# Editing a nanobody against a DUF4296 domain-containing protein

The target is a DUF4296 domain-containing protein from Flavobacteriia.

Target sequence: MKKVIYLCVVFAIFGCSKNPVQQPKVLLDEETMENILFDVAILQSAKANSPEVLQSNNIDTKDFIYKKYKIDSATYHQNNRYYAGDVRKHKHMHKRVLARLEELTKSQTNTITK

Starting nanobody, numbered sequentially along the chain: QVQLQESGGGLVQPGGSLRLSCAASGFTISDNLIYWVRQAPEKGLEWVSVIIGYVGLVYYADSVKGRFTVSRDNAKNTLYLQMNSLKPEDAAQYYCAKREYTAGGESTLVRGQGTQVTVSS

All structures and binding changes described here are computed predictions, and none has been checked by experiment.

## Step 1: R99Q

The binder's R99, in CDR3, lies against target E103 and forms a salt bridge with it. The R99Q variant's predicted affinity is lower than that of the starting design, which remains the current lead. The variant has no reliable pose, but the likely cost is charge, since glutamine can hydrogen-bond to a carboxylate but cannot form an ion pair.

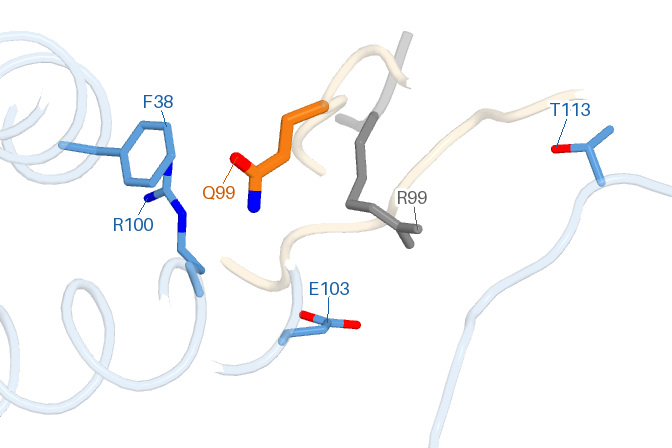
R99Q, with the old side chain in gray, the new one in orange, and target F38, R100, E103 and T113 in blue. Only one of the repeated predictions is pictured each time, with dashes for its possible hydrogen bonds; the discussion ignores those that don't recur across predictions.

## Step 2: R99Y

The same partner of target E103 now becomes tyrosine. Incorporating R99Y is expected to reduce affinity, so arginine stays. The modelled complex is too uncertain to read. With both an amide and a large aromatic falling short, the positive charge probably matters more here than bulk or hydrogen bonding.

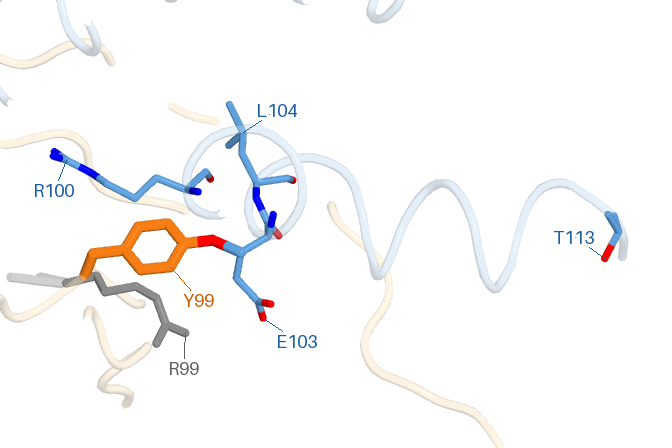
R99Y, shown with target R100, E103, L104 and T113.

## Step 3: V55A

In the binder's CDR2, V55 rests on target L54. With V55A, predicted binding suffers, and the edit is dropped. No dependable pose emerges, though trimming valine to a methyl group plausibly leaves too little hydrophobic surface against the target helix.

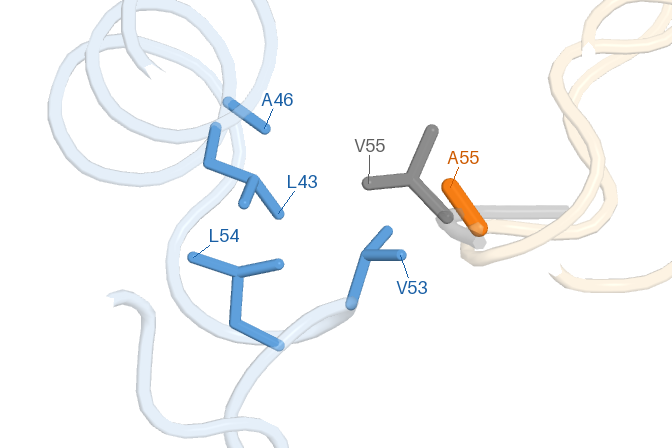
V55A laid onto the earlier design's pose, with target L43, A46, V53 and L54.

## Step 4: Y35Q

The binder's Y35, in CDR1, only grazes target L104 and S107. Under Y35Q, the interface is predicted to weaken, so tyrosine is kept. The variant cannot be placed with confidence, and such light contacts hardly explain the loss. The ring may fill space or support neighbouring binder residues.

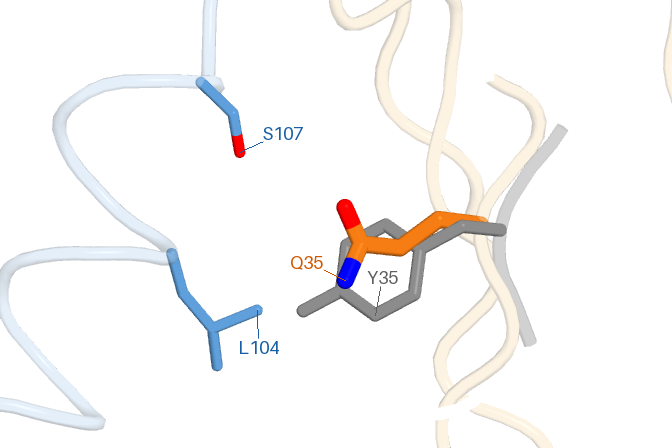
Y35Q, shown with target L104 and S107.

## Step 5: A103P

The binder's A103, in CDR3, touches target E30 and makes a backbone hydrogen bond to target R96. The computed verdict on A103P is worse binding, and the current lead stands. There is no trustworthy pose to inspect. Proline restricts the backbone and removes its amide hydrogen, either of which could unsettle this loop.

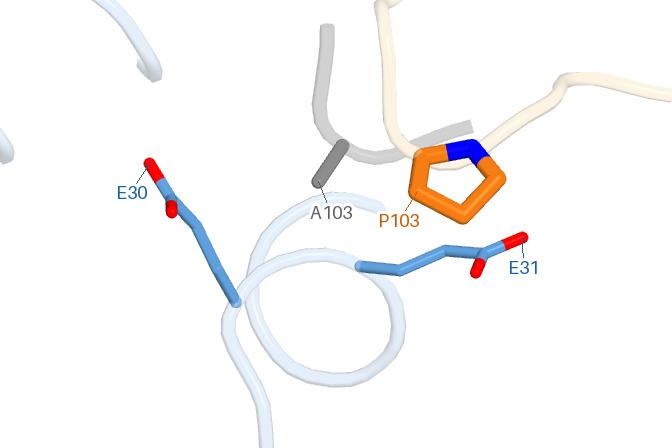
A103P, shown with target E30 and E31.

## Step 6: V55R

This edit swaps the binder valine that contacts target L54 for a long, charged side chain. Under V55R, predicted affinity goes down, and valine stays. The new contacts are uncertain, but a guanidinium group is costly to strip of water and probably suits this hydrophobic patch poorly.

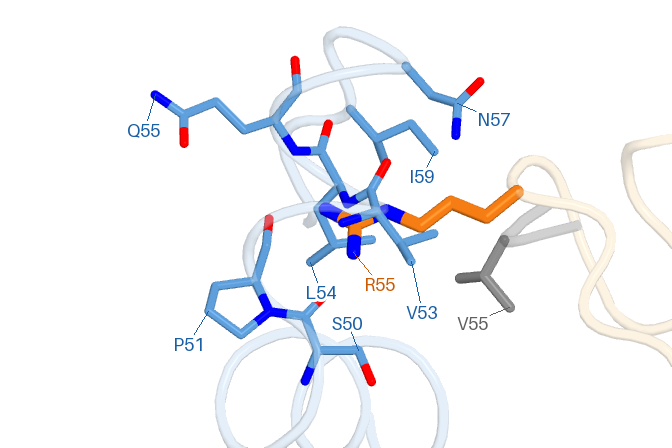
V55R laid onto the earlier design's pose, with target residues including V53, L54, N57 and I59.

## Step 7: Y35F

Y35F removes just the hydroxyl from the binder tyrosine that brushes target L104 and S107. The variant's modelled affinity is lower than the current lead's, so it is set aside. No clear pose accounts for this. Since neither a plain ring nor glutamine substitutes, the position may need a polar group held at tyrosine's reach.

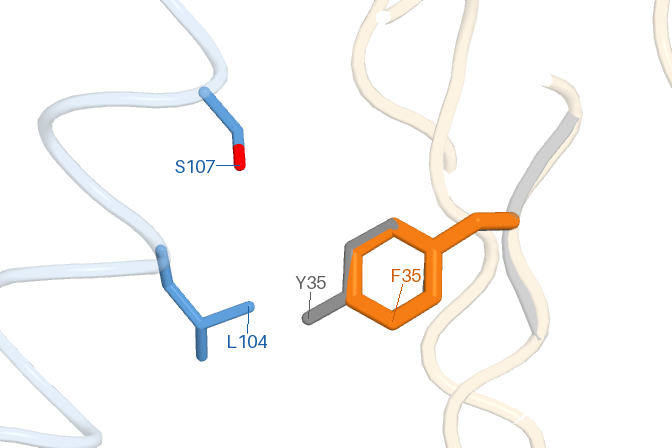
Y35F superimposed on the earlier design's pose, with target L104 and S107.

## Step 8: T102S

The binder's T102, in CDR3, makes only glancing contact with target E31. Incorporating T102S is predicted to leave affinity about the same, and the edit is not carried forward. Serine skims E31 much as threonine does, while binder Y59 loses its contact with target Q108. Neither the methyl group nor that contact seems to contribute much.

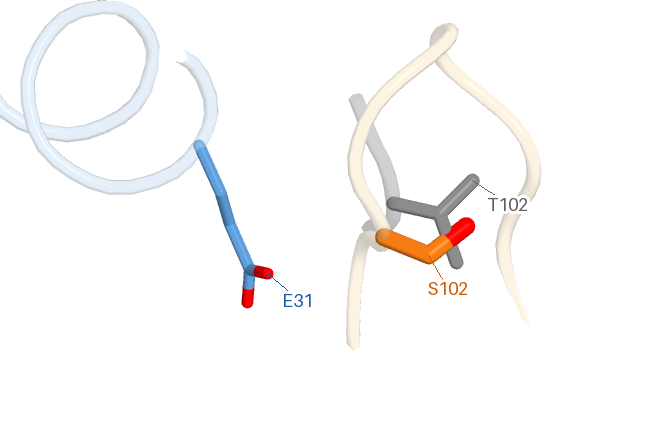
T102S, shown with target E31.

## Step 9: A103Y

A103Y puts a large ring on the binder residue that meets target E30 and shares a backbone hydrogen bond with target R96. Predicted binding suffers, so alanine is retained. The variant's placement is unresolved. Taken with proline, the result suggests that this spot prefers a small residue with an ordinary backbone.

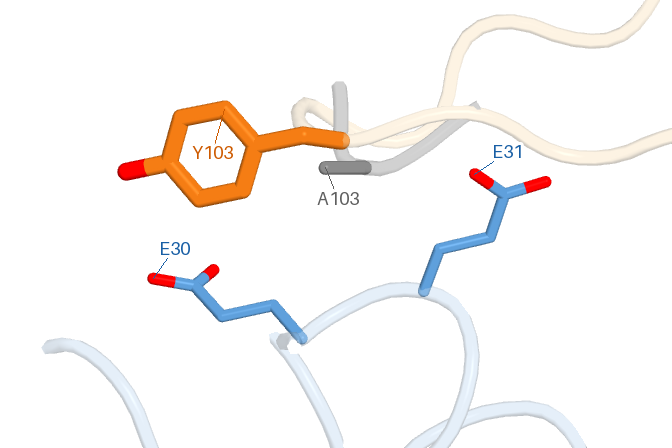
A103Y, shown with target E30 and E31.

## Step 10: D31R

In CDR1, the binder's D31 sits against target F64 and K68, with a backbone hydrogen bond to K68. Under D31R, the interface is expected to become weaker, and the current lead is unchanged. Without a reliable pose the cause is a guess, but reversing the charge beside a lysine could turn attraction into repulsion.

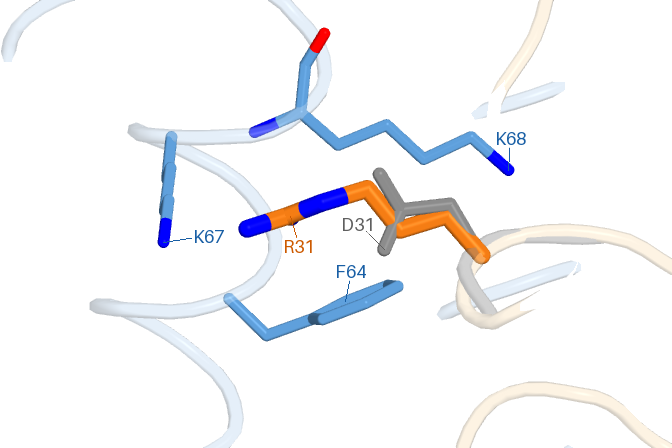
D31R laid onto the earlier design's pose, with target F64, K67 and K68.

## Step 11: V55L

V55L adds a carbon to the binder side chain resting on target L54. The computed verdict is improved binding, and this variant becomes the current lead.

L55 trades the L54 contact for target A46 and V53, and makes a backbone hydrogen bond to target N57. Elsewhere, binder L33 now reaches target I42, and binder L57 meets target V53. Leucine seems to offer the reach that alanine and valine lack without arginine's charge, letting the neighbouring hydrophobic surfaces fit together more fully.

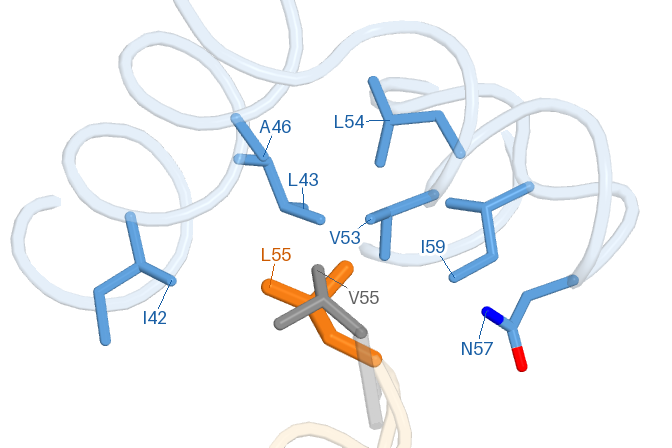
V55L, shown with target residues including I42, A46, V53, L54 and N57.

## Step 12: Y101E

The binder's Y101, in CDR3, lies along target R100 and hydrogen-bonds to target E103. Under Y101E, predicted affinity drops sharply, and the V55L design remains the current lead. No convincing pose is found. Glutamate might look like a partner for R100, but it gives up the ring and brings negative charge near target E31, E34 and E103, which probably repel it.

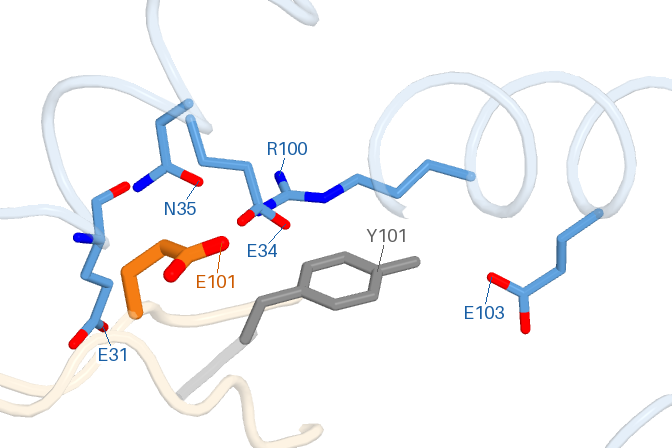
Y101E laid onto the earlier design's pose, with target E31, E34, N35, R100 and E103.

## Step 13: Y101Q

Here a neutral amide replaces the binder tyrosine that contacts target R100 and E103. The Y101Q variant's predicted affinity is lower than the current lead's, so tyrosine stays. The geometry is again uncertain. The loss is milder than with glutamate, which fits a penalty for removing the ring and a further one for adding negative charge.

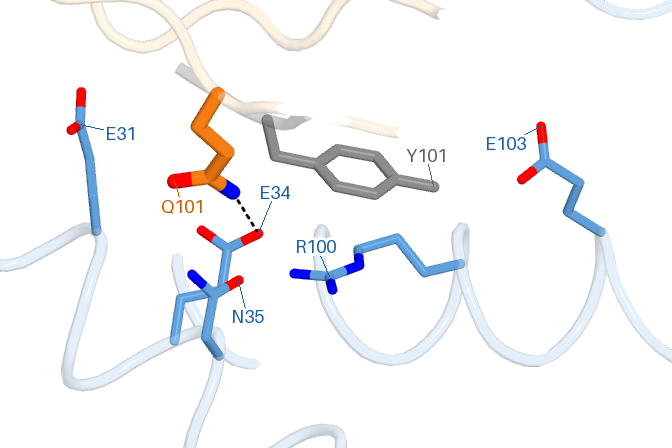
Y101Q, shown with target E31, E34, N35, R100 and E103.

## Step 14: T108V

The binder's T108, in CDR3, has no persistent contact with the target. Incorporating T108V is expected to make little difference to affinity, and the edit is not kept. Valine does not engage the target either, which likely explains the indifference. Binder Y59 again parts from target Q108 at no evident cost.

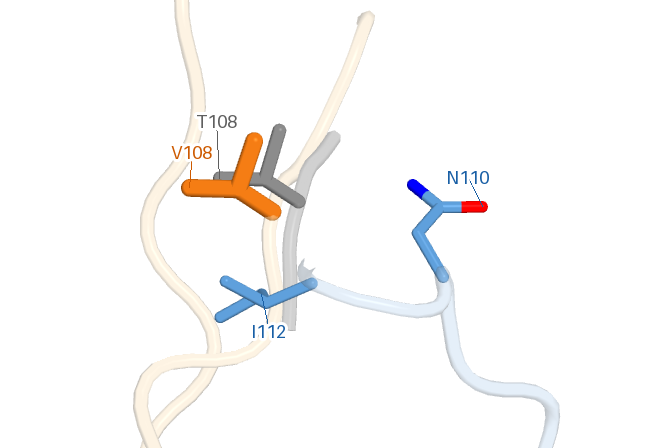
T108V, shown with target N110 and I112.

## Step 15: D31N

In the current lead, binder D31 touches target K68 and keeps its backbone hydrogen bond to it. With D31N, predicted binding suffers badly, so aspartate is retained. The variant has no well-defined pose. Asparagine is nearly the same shape, which points to the negative charge beside K68, although the contacts do not explain why the loss is so large.

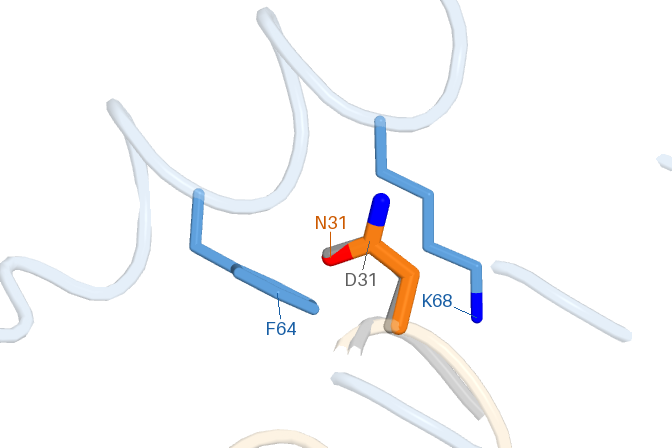
D31N superimposed on the earlier design's pose, with target F64 and K68.

## Step 16: L33V

The binder's L33, in CDR1, nestles among target F38, I42 and L104. Under L33V, the interface is predicted to become much stronger, and the design carrying L33V/V55L is now the current lead.

V33 itself touches only target F38, and the gains appear elsewhere. Binder Y35 now lies against target E103 and hydrogen-bonds to it, while binder V37 meets target I112. Binder W47 and Y59 let go of target Q108, and binder R99 loses its packing against E103 but keeps the salt bridge. The shorter side chain may let the target settle differently against the nanobody, so a residue can help while touching less.

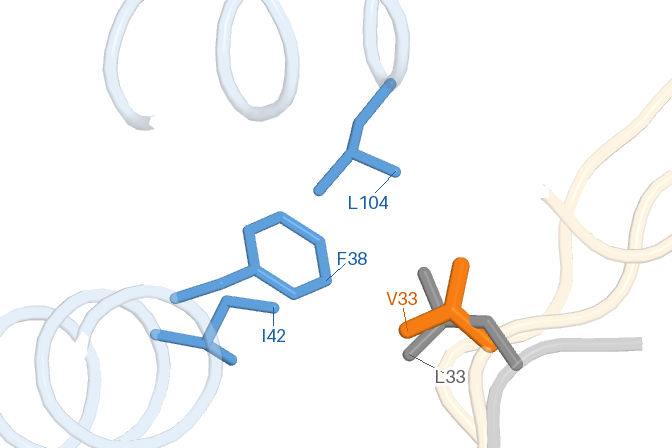
L33V, shown with target F38, I42 and L104.

## Step 17: D31K

Binder D31 now contacts both target F64 and K68, with its backbone hydrogen bond to K68 intact. The computed verdict on D31K is worse binding, and the edit is dropped. K31 keeps the hydrogen bond but loses the packing against both residues. Arginine, asparagine and lysine all remove the negative charge, making it the simplest common explanation.

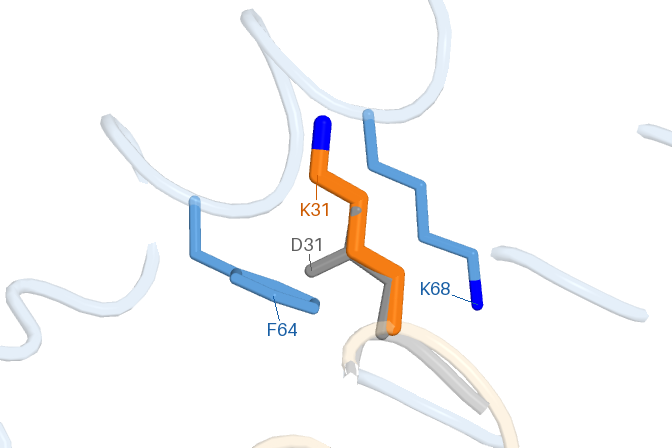
D31K, shown with target F64 and K68.

## The resulting design

The best design carries L33V/V55L. It is predicted to bind far better than the starting nanobody, with moderate confidence in the modelled interface.

Final sequence: QVQLQESGGGLVQPGGSLRLSCAASGFTISDNVIYWVRQAPEKGLEWVSVIIGYLGLVYYADSVKGRFTVSRDNAKNTLYLQMNSLKPEDAAQYYCAKREYTAGGESTLVRGQGTQVTVSS

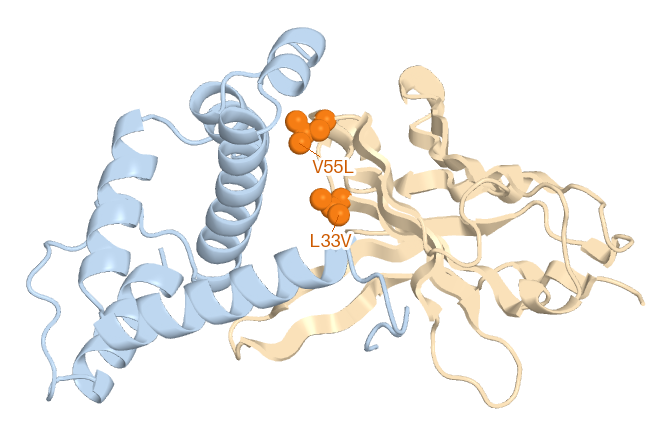
The whole final complex, with the target in pale blue, the binder in pale orange and the L33V/V55L side chains as orange spheres.

## What this target wants from a binder

The predictions favor carefully sized hydrophobic side chains against the target's helices. Valine is preferred to leucine at binder position 33, facing target F38. At position 55, beside target V53, leucine is preferred to valine, while alanine and arginine do worse than either. Binder Y54 contacts target I42, L43 and F64 and hydrogen-bonds to D39, though no edit tests it.

Around that core, the predictions favor aspartate at binder position 31 near target K68, and arginine at 99 opposite target E103. Tyrosine is preferred at both 35 and 101. In the final model, Y35 hydrogen-bonds to target E103, while Y101 retains only its contact with target R100. Alanine suits binder position 103 better than proline or tyrosine.

The framework also carries part of the modelled interface, although it too is untested. Binder L45 and W47 pair backbone to backbone with target I112 and N110, and binder V37 and CDR3 residue L109 help enclose I112.

Conservative edits at binder positions 102 and 108 make little predicted difference. The changes to avoid are neutralizing or reversing the charge at 31, removing it at 99, and giving up the tyrosine at 35 or 101, especially for an acid at 101.